Fitting a nanobody to the helix and strand surface of an ABM domain

The site on this target, an ABM domain-containing protein from the Terrabacteria group, posed a mixed chemical problem. Its helices, strands and loops presented leucine, valine, methionine and phenylalanine side chains beside charged and polar groups. A binder had to cover the greasy surface without stripping water from polar atoms for which it offered no partner.

The target sequence was: MQNGLTVELVTFKLNEGADEAAFLQAADAVMADTRQLPGYVRRELLKGDDGQWIDVVHWRSRADALAAAELFNTLPSAQAFGSFLDFTSLTMLHPVQALVWDN

The starting nanobody (VHH) was: QVQLQESGGGLVQAGDSLRLSCTTSGSTFPLLAMGWFRQAPGEEREFGASIITPGFTYYADSVKGRFTISRDNAKNTVYLQMNSLKAEDTAVYYCAATDDFRGVRPERFDYWGQGTQVTVSS

Predicted starting complex, target first:
């Protein structure tokens, strides 16, 4: 059987009045640290409509994704990134790819 | 098999503090989100507090500023420190956990403890 990647899907809005340029700098620092964690495959940070942001991280497994979050939560880069988020708007899911199509 | 066990409940007077503990077993790593819910007699189960693995915390308005959730991953334990207790805090307190976070409704949590009684007398 073939197992798909685990996709960490985090949706959120920024705190009212947040500086988007500063947020993106903090996000870039977090991405540099995240890419070094076991099981990391790929990441995109998406800017949607109406102030919605979507952070998408591909991991080799759900266990890798959850372990990475635990290892990462003590780093200043993660704390700085988190300080921009309106926590009341947050969702966090770890679906597994059921089907994948490439070009 | 994931199991949750609460402890620390009891009878206290209004204004007192109490700390609840919830120990997890049967998982090889911390669950993504853990939380405390409570249920008074004849009421629906209501959200109190949650902690999400990156360290984020979220509180119901009714307990914000009085309750503090924290986590000790080395002991697989989540705590609820309850200060300035009021009679309306009387309830069975449940620990709950999930591998996804989709908000704080009870149906979003996969694992539940048996509950511990907290009674606050005036």
């Amino acid at each position: 059987m073939q197992n798909g990647l685990t996709v960490e899907l985090v949706t959120f809005k920024l705190n009212e009045g947040a500086d988007e340029a500063a947020f993106l700098q903090a996000a870039d620092a977090v991405m540099a640290d995240t890419r070094q964690l076991p099981g990391y495959v790929r990441r995109e940070l998406l800017k949607g409509d109406d102030g919605q942001w979507i952070d998408v991280v591909h991991w080799r497994s759900r266990a890798d994704a959850l372990a990475a979050a635990e290892l990462f939560n003590t780093l200043p880069s993660a704390q700085a990134f988190g300080s921009f988020l309106d926590f009341t708007s947050l969702t966090m899911l770890h679906p597994v790819q059921a089907l994948v199509w490439d070009n | 098999q994931v199991q949750l066990q609460e402890s620390g409940g009891g009878l206290v007077q209004a204004g007192d503090s109490l700390r609840l503990s919830c120990t997890t077993s049967g998982s090889t790593f911390p669950l993504l989100a853990m939380g405390w819910f409570r249920q008074a007699p004849g009421e629906e189960r209501e959200f109190g507090a949650s902690i999400i693995t990156p360290g984020f915390t979220y509180y119901a308005d009714s307990v914000k500023g009085r309750f503090t959730i924290s986590r000790d991953n080395a002991k697989n334990t989540v705590y609820l420190q309850m200060n300035s207790l009021k009679a309306e805090d009387t309830a069975v307190y449940y620990c709950a956990a999930t591998d996804d976070f989709r908000g704080v409704r009870p149906e979003r949590f996969d694992y539940w403890g048996q509950g511990t009684q907290v009674t606050v007398s005036s």

All structures, and all gains, losses and neutral effects, were computational estimates rather than measurements. Numbering ran sequentially along each chain, not by an antibody scheme. Each candidate was made by substitution in the incumbent, the best binder up to that point, and compared with it.

Incorporating I52N, in CDR2, was predicted to reduce affinity. A branched hydrocarbon became a polar amide, but neither the starting design nor this candidate could be placed reliably on the target, so contacts could not explain the result. The starting design remained the incumbent.

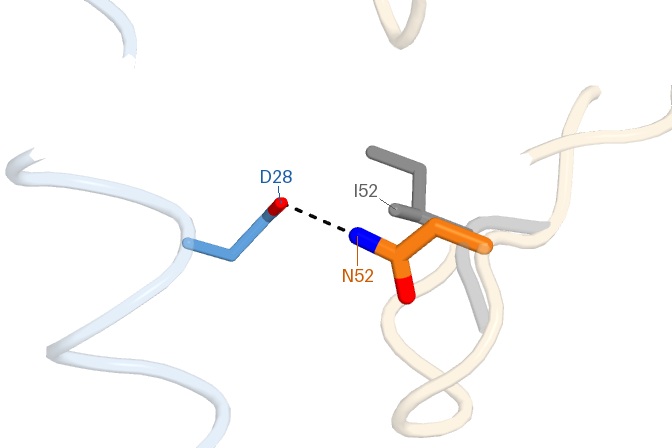
I52N near target Asp28, with the old binder laid onto the new pose and, as in every close-up, the old side chain gray, the new one orange and target residues blue. Each close-up shows one of several predicted models, with close polar atoms joined by dashes; some don't hold up in repeat predictions, and the text doesn't count them.

For D99T, in CDR3, predicted binding went up. The nanobody now had a credible pose, in which its Thr99 grazed target Leu66 and His94. With so little direct contact, the benefit may have come from removing a carboxylate that was costly to bury beside a leucine. D99T was carried forward.

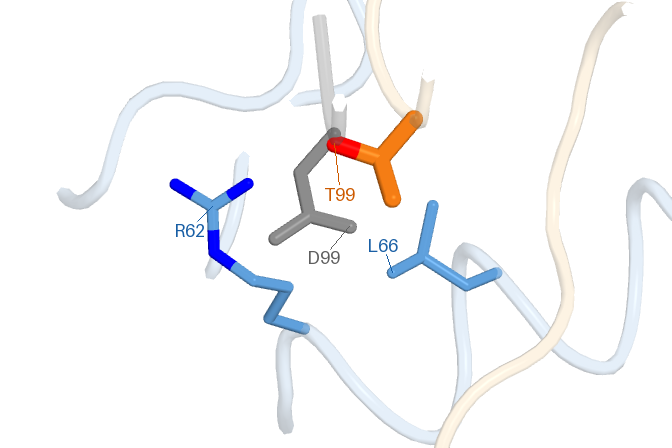
D99T with target Arg62 and Leu66.

With P30R/P54W/G55Q installed, the nanobody was modelled as a roughly equivalent binder. In CDR1, Pro30 had rested against target Leu66 and Glu70, whereas Arg30 made a backbone hydrogen bond to target Arg62 and brought two positive charges close together. In CDR2, Trp54 lay against target Glu70, and Gln55 took over the contact with target Asn73 from Pro54. Binder Leu32 also reached target His94. Gains and costs may have cancelled, and the incumbent stayed.

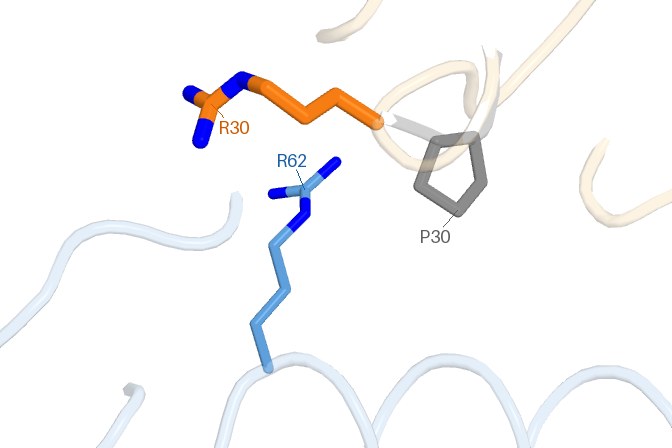
P30R beside target Arg62, with the old binder laid onto the new pose.

Incorporating F29D/T53S/T99D lowered the computed affinity. Binder Asp29 pressed a charge against target Leu66, which Phe29 had only brushed, and Ser53 skimmed target Ala69 and Met92 in place of Asn73. The restored Asp99 hardly reached target Arg62, and binder Asp100 lost its hydrogen bond to target His94. Undoing D99T probably contributed, although its share was not isolated. None was kept.

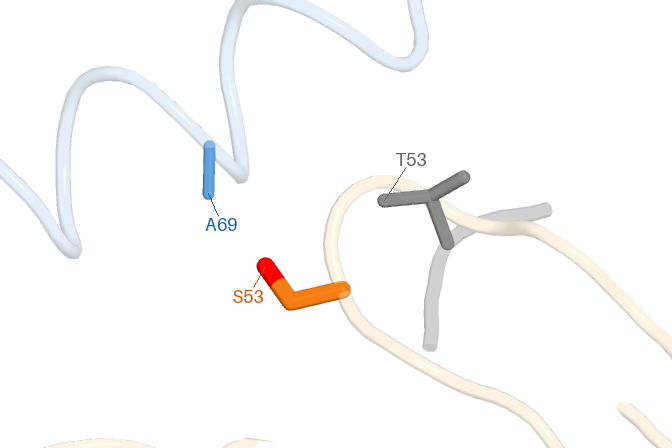
T53S beside target Ala69, with the old binder laid onto the new pose.

For T53V/P54W/G55Q, modelled binding rose. Binder Thr53 had only grazed target Asn73, but Val53, with a methyl in place of the hydroxyl, settled against the target helix at Ala69 and Glu70. Where Pro54 had met target Asn73, Trp54 reached a hydrophobic cluster of target Val10, Phe72, Leu85 and Met92. Binder Gln55 lightly touched target Asn73, and binder Tyr58 gained a hydrogen bond to the backbone of target Phe87. Since P54W/G55Q had brought no gain alongside P30R, the valine plausibly helped seat the indole. All three were carried forward.

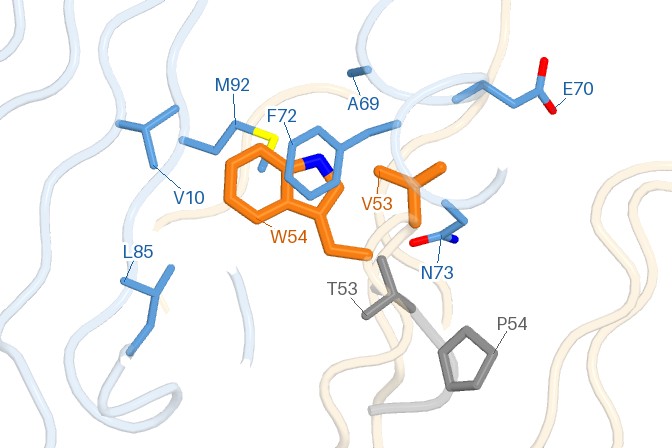
P54W and T53V with target Val10, Ala69, Glu70, Phe72, Leu85 and Met92, the old binder laid onto the new pose.

With V53L/R102W installed, the candidate was predicted to bind about as well as the incumbent. Leu53 left target Ala69 and Glu70 for Met92, while binder Trp54 traded target Val10, Phe72 and Met92 for Ala69, Glu70 and Asn73. In CDR3, Trp102 kept the arginine's contact with target Leu93 and added Thr91. The extra bulk seemed mostly to redistribute packing, and it was not adopted.

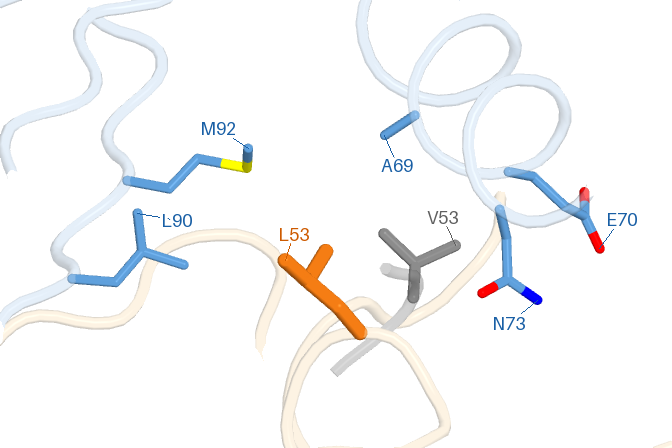
V53L with target Ala69, Glu70, Asn73, Leu90 and Met92.

Incorporating D100E reduced the predicted affinity. In CDR3, Asp100 had lain against target Leu93 and hydrogen bonded to both the backbone and side chain of target His94. Glu100 kept only the packing, and the bond from binder Tyr58 to target Phe87 also disappeared. The charge was unchanged, so the extra methylene probably spoiled the hydrogen bond geometry of this incumbent. Asp100 stayed.

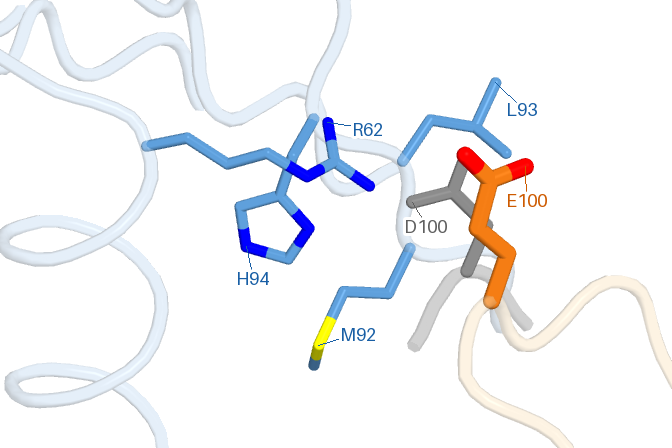
D100E with target Arg62, Met92, Leu93 and His94.

For F29G/V53N/D100N, computed binding fell sharply, and no reliable pose remained. The substitutions removed the ring that lay on target Leu66, put an amide where valine had met target Ala69 and Glu70, and neutralized the partner of target His94. Any of these could have mattered, and the candidate was dropped.

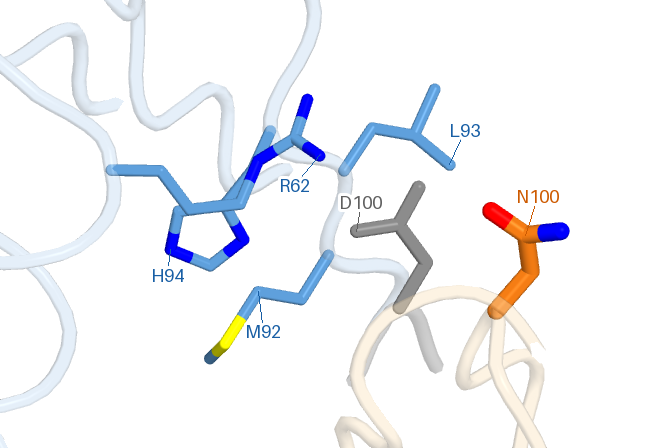
D100N with target Arg62, Met92, Leu93 and His94.

With F29V/V53M/F56L installed, the nanobody was predicted to be an inferior binder. Val29 scarcely reached target Leu66, and the flexible Met53 made only glancing contacts where valine had fitted closely. In CDR2, Phe56 had spanned target Gly82, Leu85, Phe87 and Leu90, of which Leu56 retained only Phe87. Binder Ile52 and Phe101 gained contact with that same target ring, apparently too little to offset looser packing elsewhere. The incumbent stood.

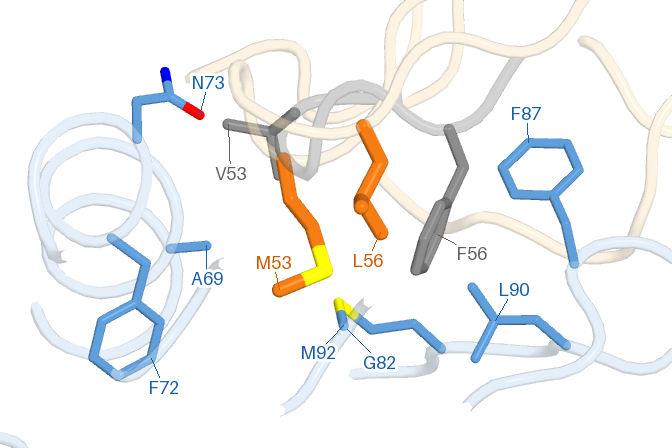
V53M and F56L with target Ala69, Asn73, Gly82, Phe87, Leu90 and Met92.

Incorporating V53N/T99F/F101I was computed to weaken affinity. Asn53 only brushed target Ala69 and Glu70. Binder Thr99 had by now been hydrogen bonding to target Arg62 and touching Leu66, whereas Phe99 found no steady partner. Ile101 lay against target Leu90 and Met92 but lacked the backbone-to-backbone hydrogen bond that Phe101 had made with Met92, a reminder that side chain changes can disturb main chain pairing. All three were discarded.

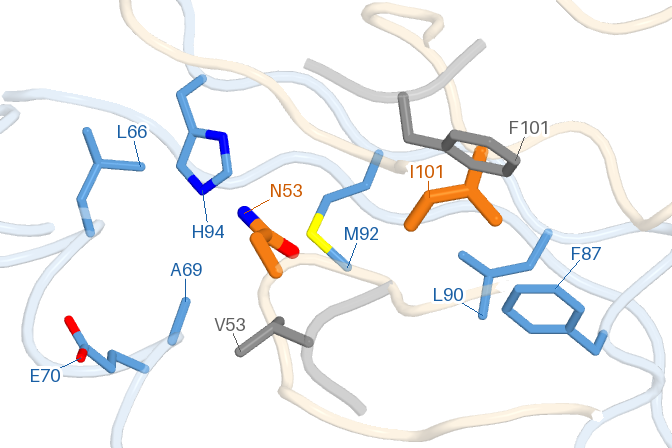
F101I and V53N with target Ala69, Glu70, Phe87, Leu90 and Met92.

For V53A/F56N, predicted binding dropped steeply, and the nanobody could no longer be placed with confidence. Alanine offered less surface to target Ala69 and Glu70, and asparagine replaced the ring beside target Leu85, Phe87 and Leu90. Lost hydrophobic coverage was the likely cause. Neither was kept.

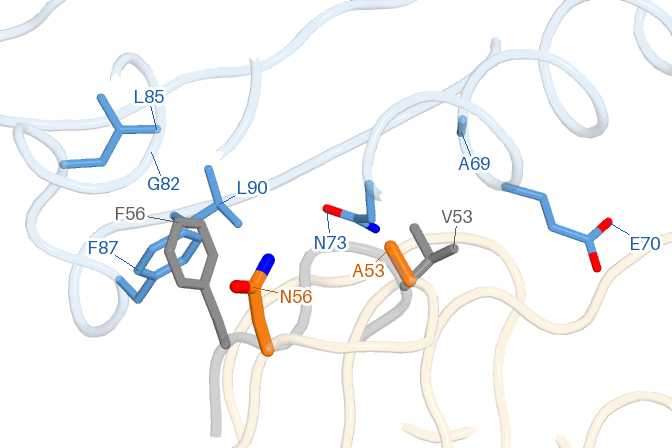
V53A and F56N with target Ala69, Glu70, Gly82, Leu85, Phe87 and Leu90.

With T99S/D100E installed, the candidate was modelled as a poorer binder. Ser99 merely grazed target Arg62, without the threonine's hydrogen bond or its contact with target Leu66, and Glu100 again failed to bond to target His94. CDR1 lost packing against target Leu66 and Glu70. New contacts, including a hydrogen bond from the binder's own Asn73 to target Glu70, apparently did not compensate. The incumbent was unchanged.

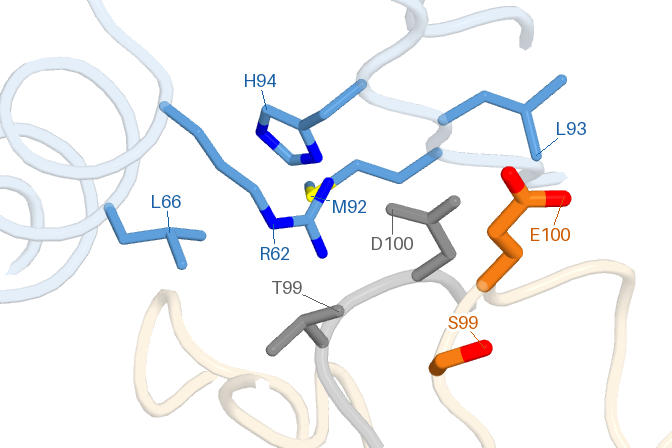
D100E and T99S with target Arg62, Leu66, Met92, Leu93 and His94.

Incorporating F29R/W54N/D100S greatly reduced the expected affinity and left no trustworthy pose. The binder gave up its ring on target Leu66, its indole in the hydrophobic cluster and its carboxylate at target His94 all at once, so the blame could not be divided. The candidate was set aside.

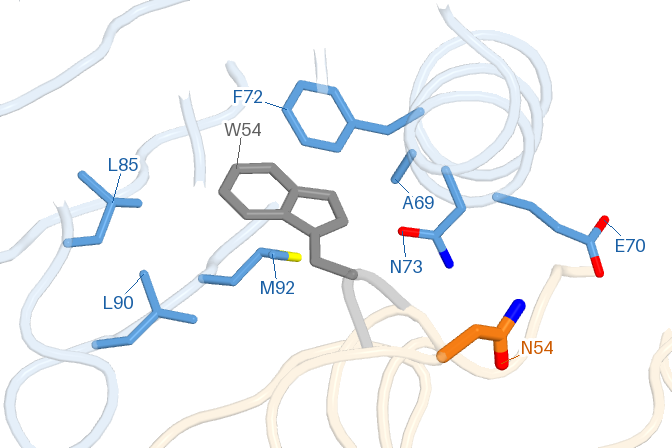
W54N with target Ala69, Phe72, Leu85, Leu90 and Met92, the variant laid onto the earlier design's pose.

For P30R/F56Y/T99S, computed binding went up. Arg30 and Ser99 each made a backbone hydrogen bond to target Arg62, although Arg30 also brought like charges together and gave up the proline's packing on target Leu66 and Glu70. Tyr56 kept only target Phe87 from the phenylalanine's contacts. Binder Leu32 gained target Met92 and binder Trp54 gained target Ala69, while Asp100 lost its bond to the backbone of target His94. This mixed exchange did not clearly explain the gain. All three were carried forward.

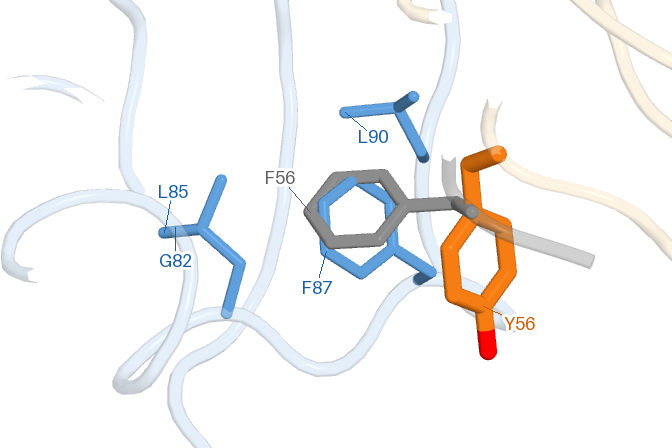
F56Y with target Gly82, Leu85, Phe87 and Leu90.

With L32V/Y58D/F101Y installed, the nanobody was predicted to be a superior binder. In CDR1, the smaller Val32 kept target Met92 but released Leu66 and His94. In CDR2, Asp58 lost the tyrosine's packing and hydrogen bond at target Phe87 and just reached Thr88. Tyr101 preserved both the contact with target Leu90 and the backbone pairing with Met92. The contacts did not account for the improvement, and the set joined the incumbent.

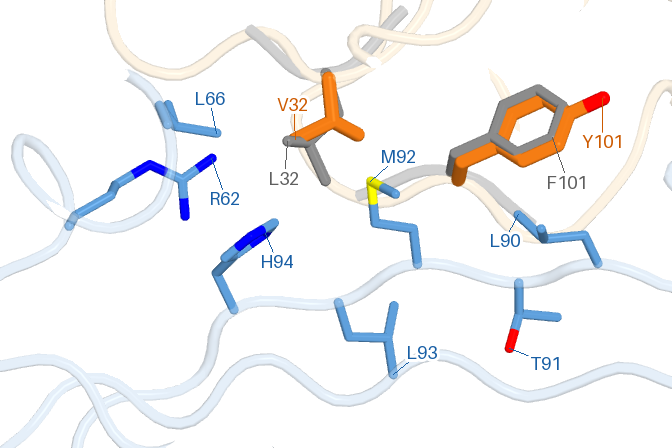
F101Y and L32V with target Leu66, Leu90, Thr91, Met92 and His94.

Incorporating L31P/D100E boosted the predicted affinity. Leu31 had skimmed target Arg62 and Leu66, and Pro31 made no steady contact, but neighboring binder Arg30 gained a salt bridge to target Glu70, perhaps because proline constrained CDR1. Glu100 lay against target Leu93, as Asp100 had. The aspartate no longer bonded to target His94 in this incumbent, which may explain why a previously harmful substitution was now tolerated. Both were carried forward.

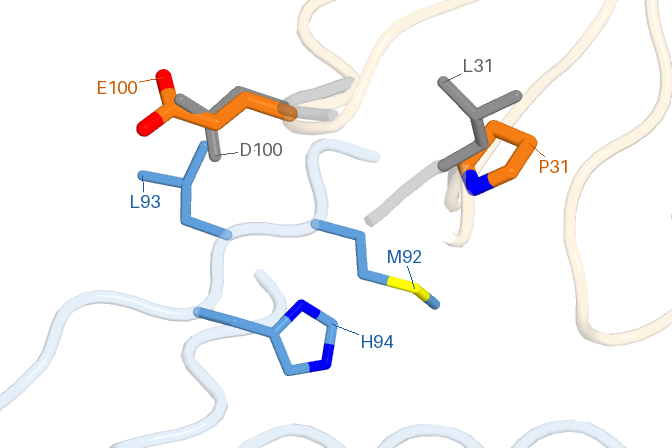
D100E and L31P with target Met92, Leu93 and His94.

For W54F/S99V, modelled binding fell by a large margin, and the pose shifted. Trp54 had touched target Val10, Ala69, Phe72, Leu90 and Met92. Phe54 kept only Phe72 of these, moving to target Ala78, Phe81, Gly82 and Phe87 and making a backbone hydrogen bond to target Asn73. Val99 traded the serine's faint contact with target Arg62 for a backbone hydrogen bond to His94, while binder Val53 came off target Ala69 and Glu70. The smaller ring may have failed to anchor CDR2, though neither substitution was tested alone. The incumbent stayed.

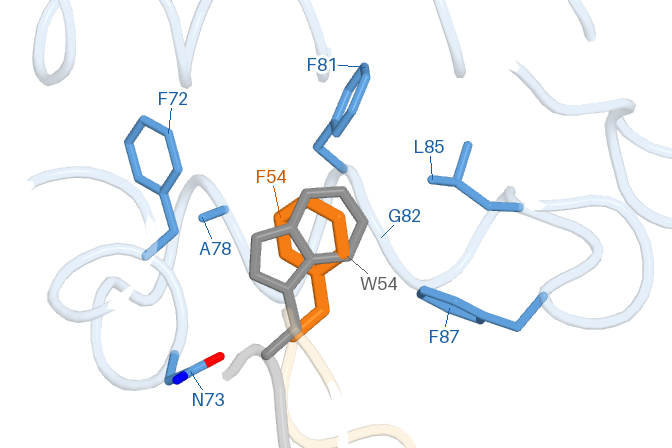
W54F with target Phe72, Asn73, Ala78, Phe81, Gly82 and Phe87, the old binder laid onto the new pose.

The best design overall carried P30R/L31P/L32V/T53V/P54W/G55Q/F56Y/Y58D/D99S/D100E/F101Y. It had a confidently modelled interface and was predicted to bind far better than the start.

Its sequence was: QVQLQESGGGLVQAGDSLRLSCTTSGSTFRPVAMGWFRQAPGEEREFGASIIVWQYTDYADSVKGRFTISRDNAKNTVYLQMNSLKAEDTAVYYCAATSEYRGVRPERFDYWGQGTQVTVSS

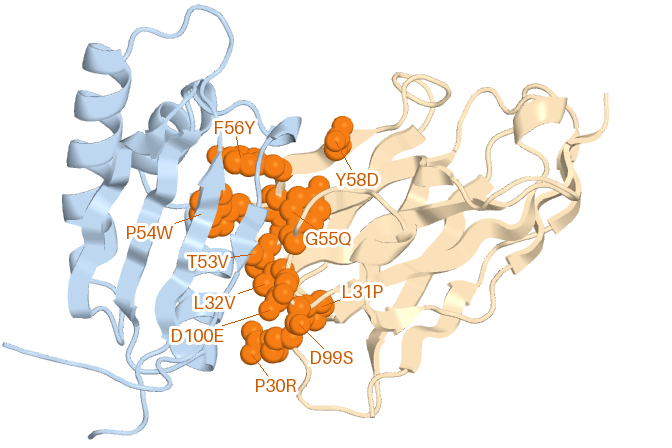
The whole final complex, with the target pale blue, the binder pale orange and side chains that differ from the start as orange spheres.

The predictions favored a hydrophobic CDR2 at the center of the interface. Binder Trp54 covered target Val10, Ala69, Phe72, Leu90 and Met92, a compact Val53 fitted against target Ala69 and Glu70, and an aromatic residue at binder position 56 lay on target Gly82 and Phe87. In CDR3, they favored an aromatic residue at 101, packed on target Leu90 with its backbone paired to target Met92, and a small neutral threonine or serine at 99. Binder Glu100 and Arg102 covered target Leu93, though aspartate was preferred at 100 while it could bond to target His94. In CDR1, Val32 met target Met92 and Arg30 paired with target Glu70.

The predictions disfavored asparagine at binder position 52 and aspartate at 99. Candidates that shrank Trp54, removed the ring at 56, placed asparagine, alanine or methionine at 53, or put a purely hydrophobic side chain at 99 also fared worse, although those substitutions always came with others. Overall, the models favored close-fitting aromatic and aliphatic side chains over the target's greasy center, with polar groups matched to partners at its edge.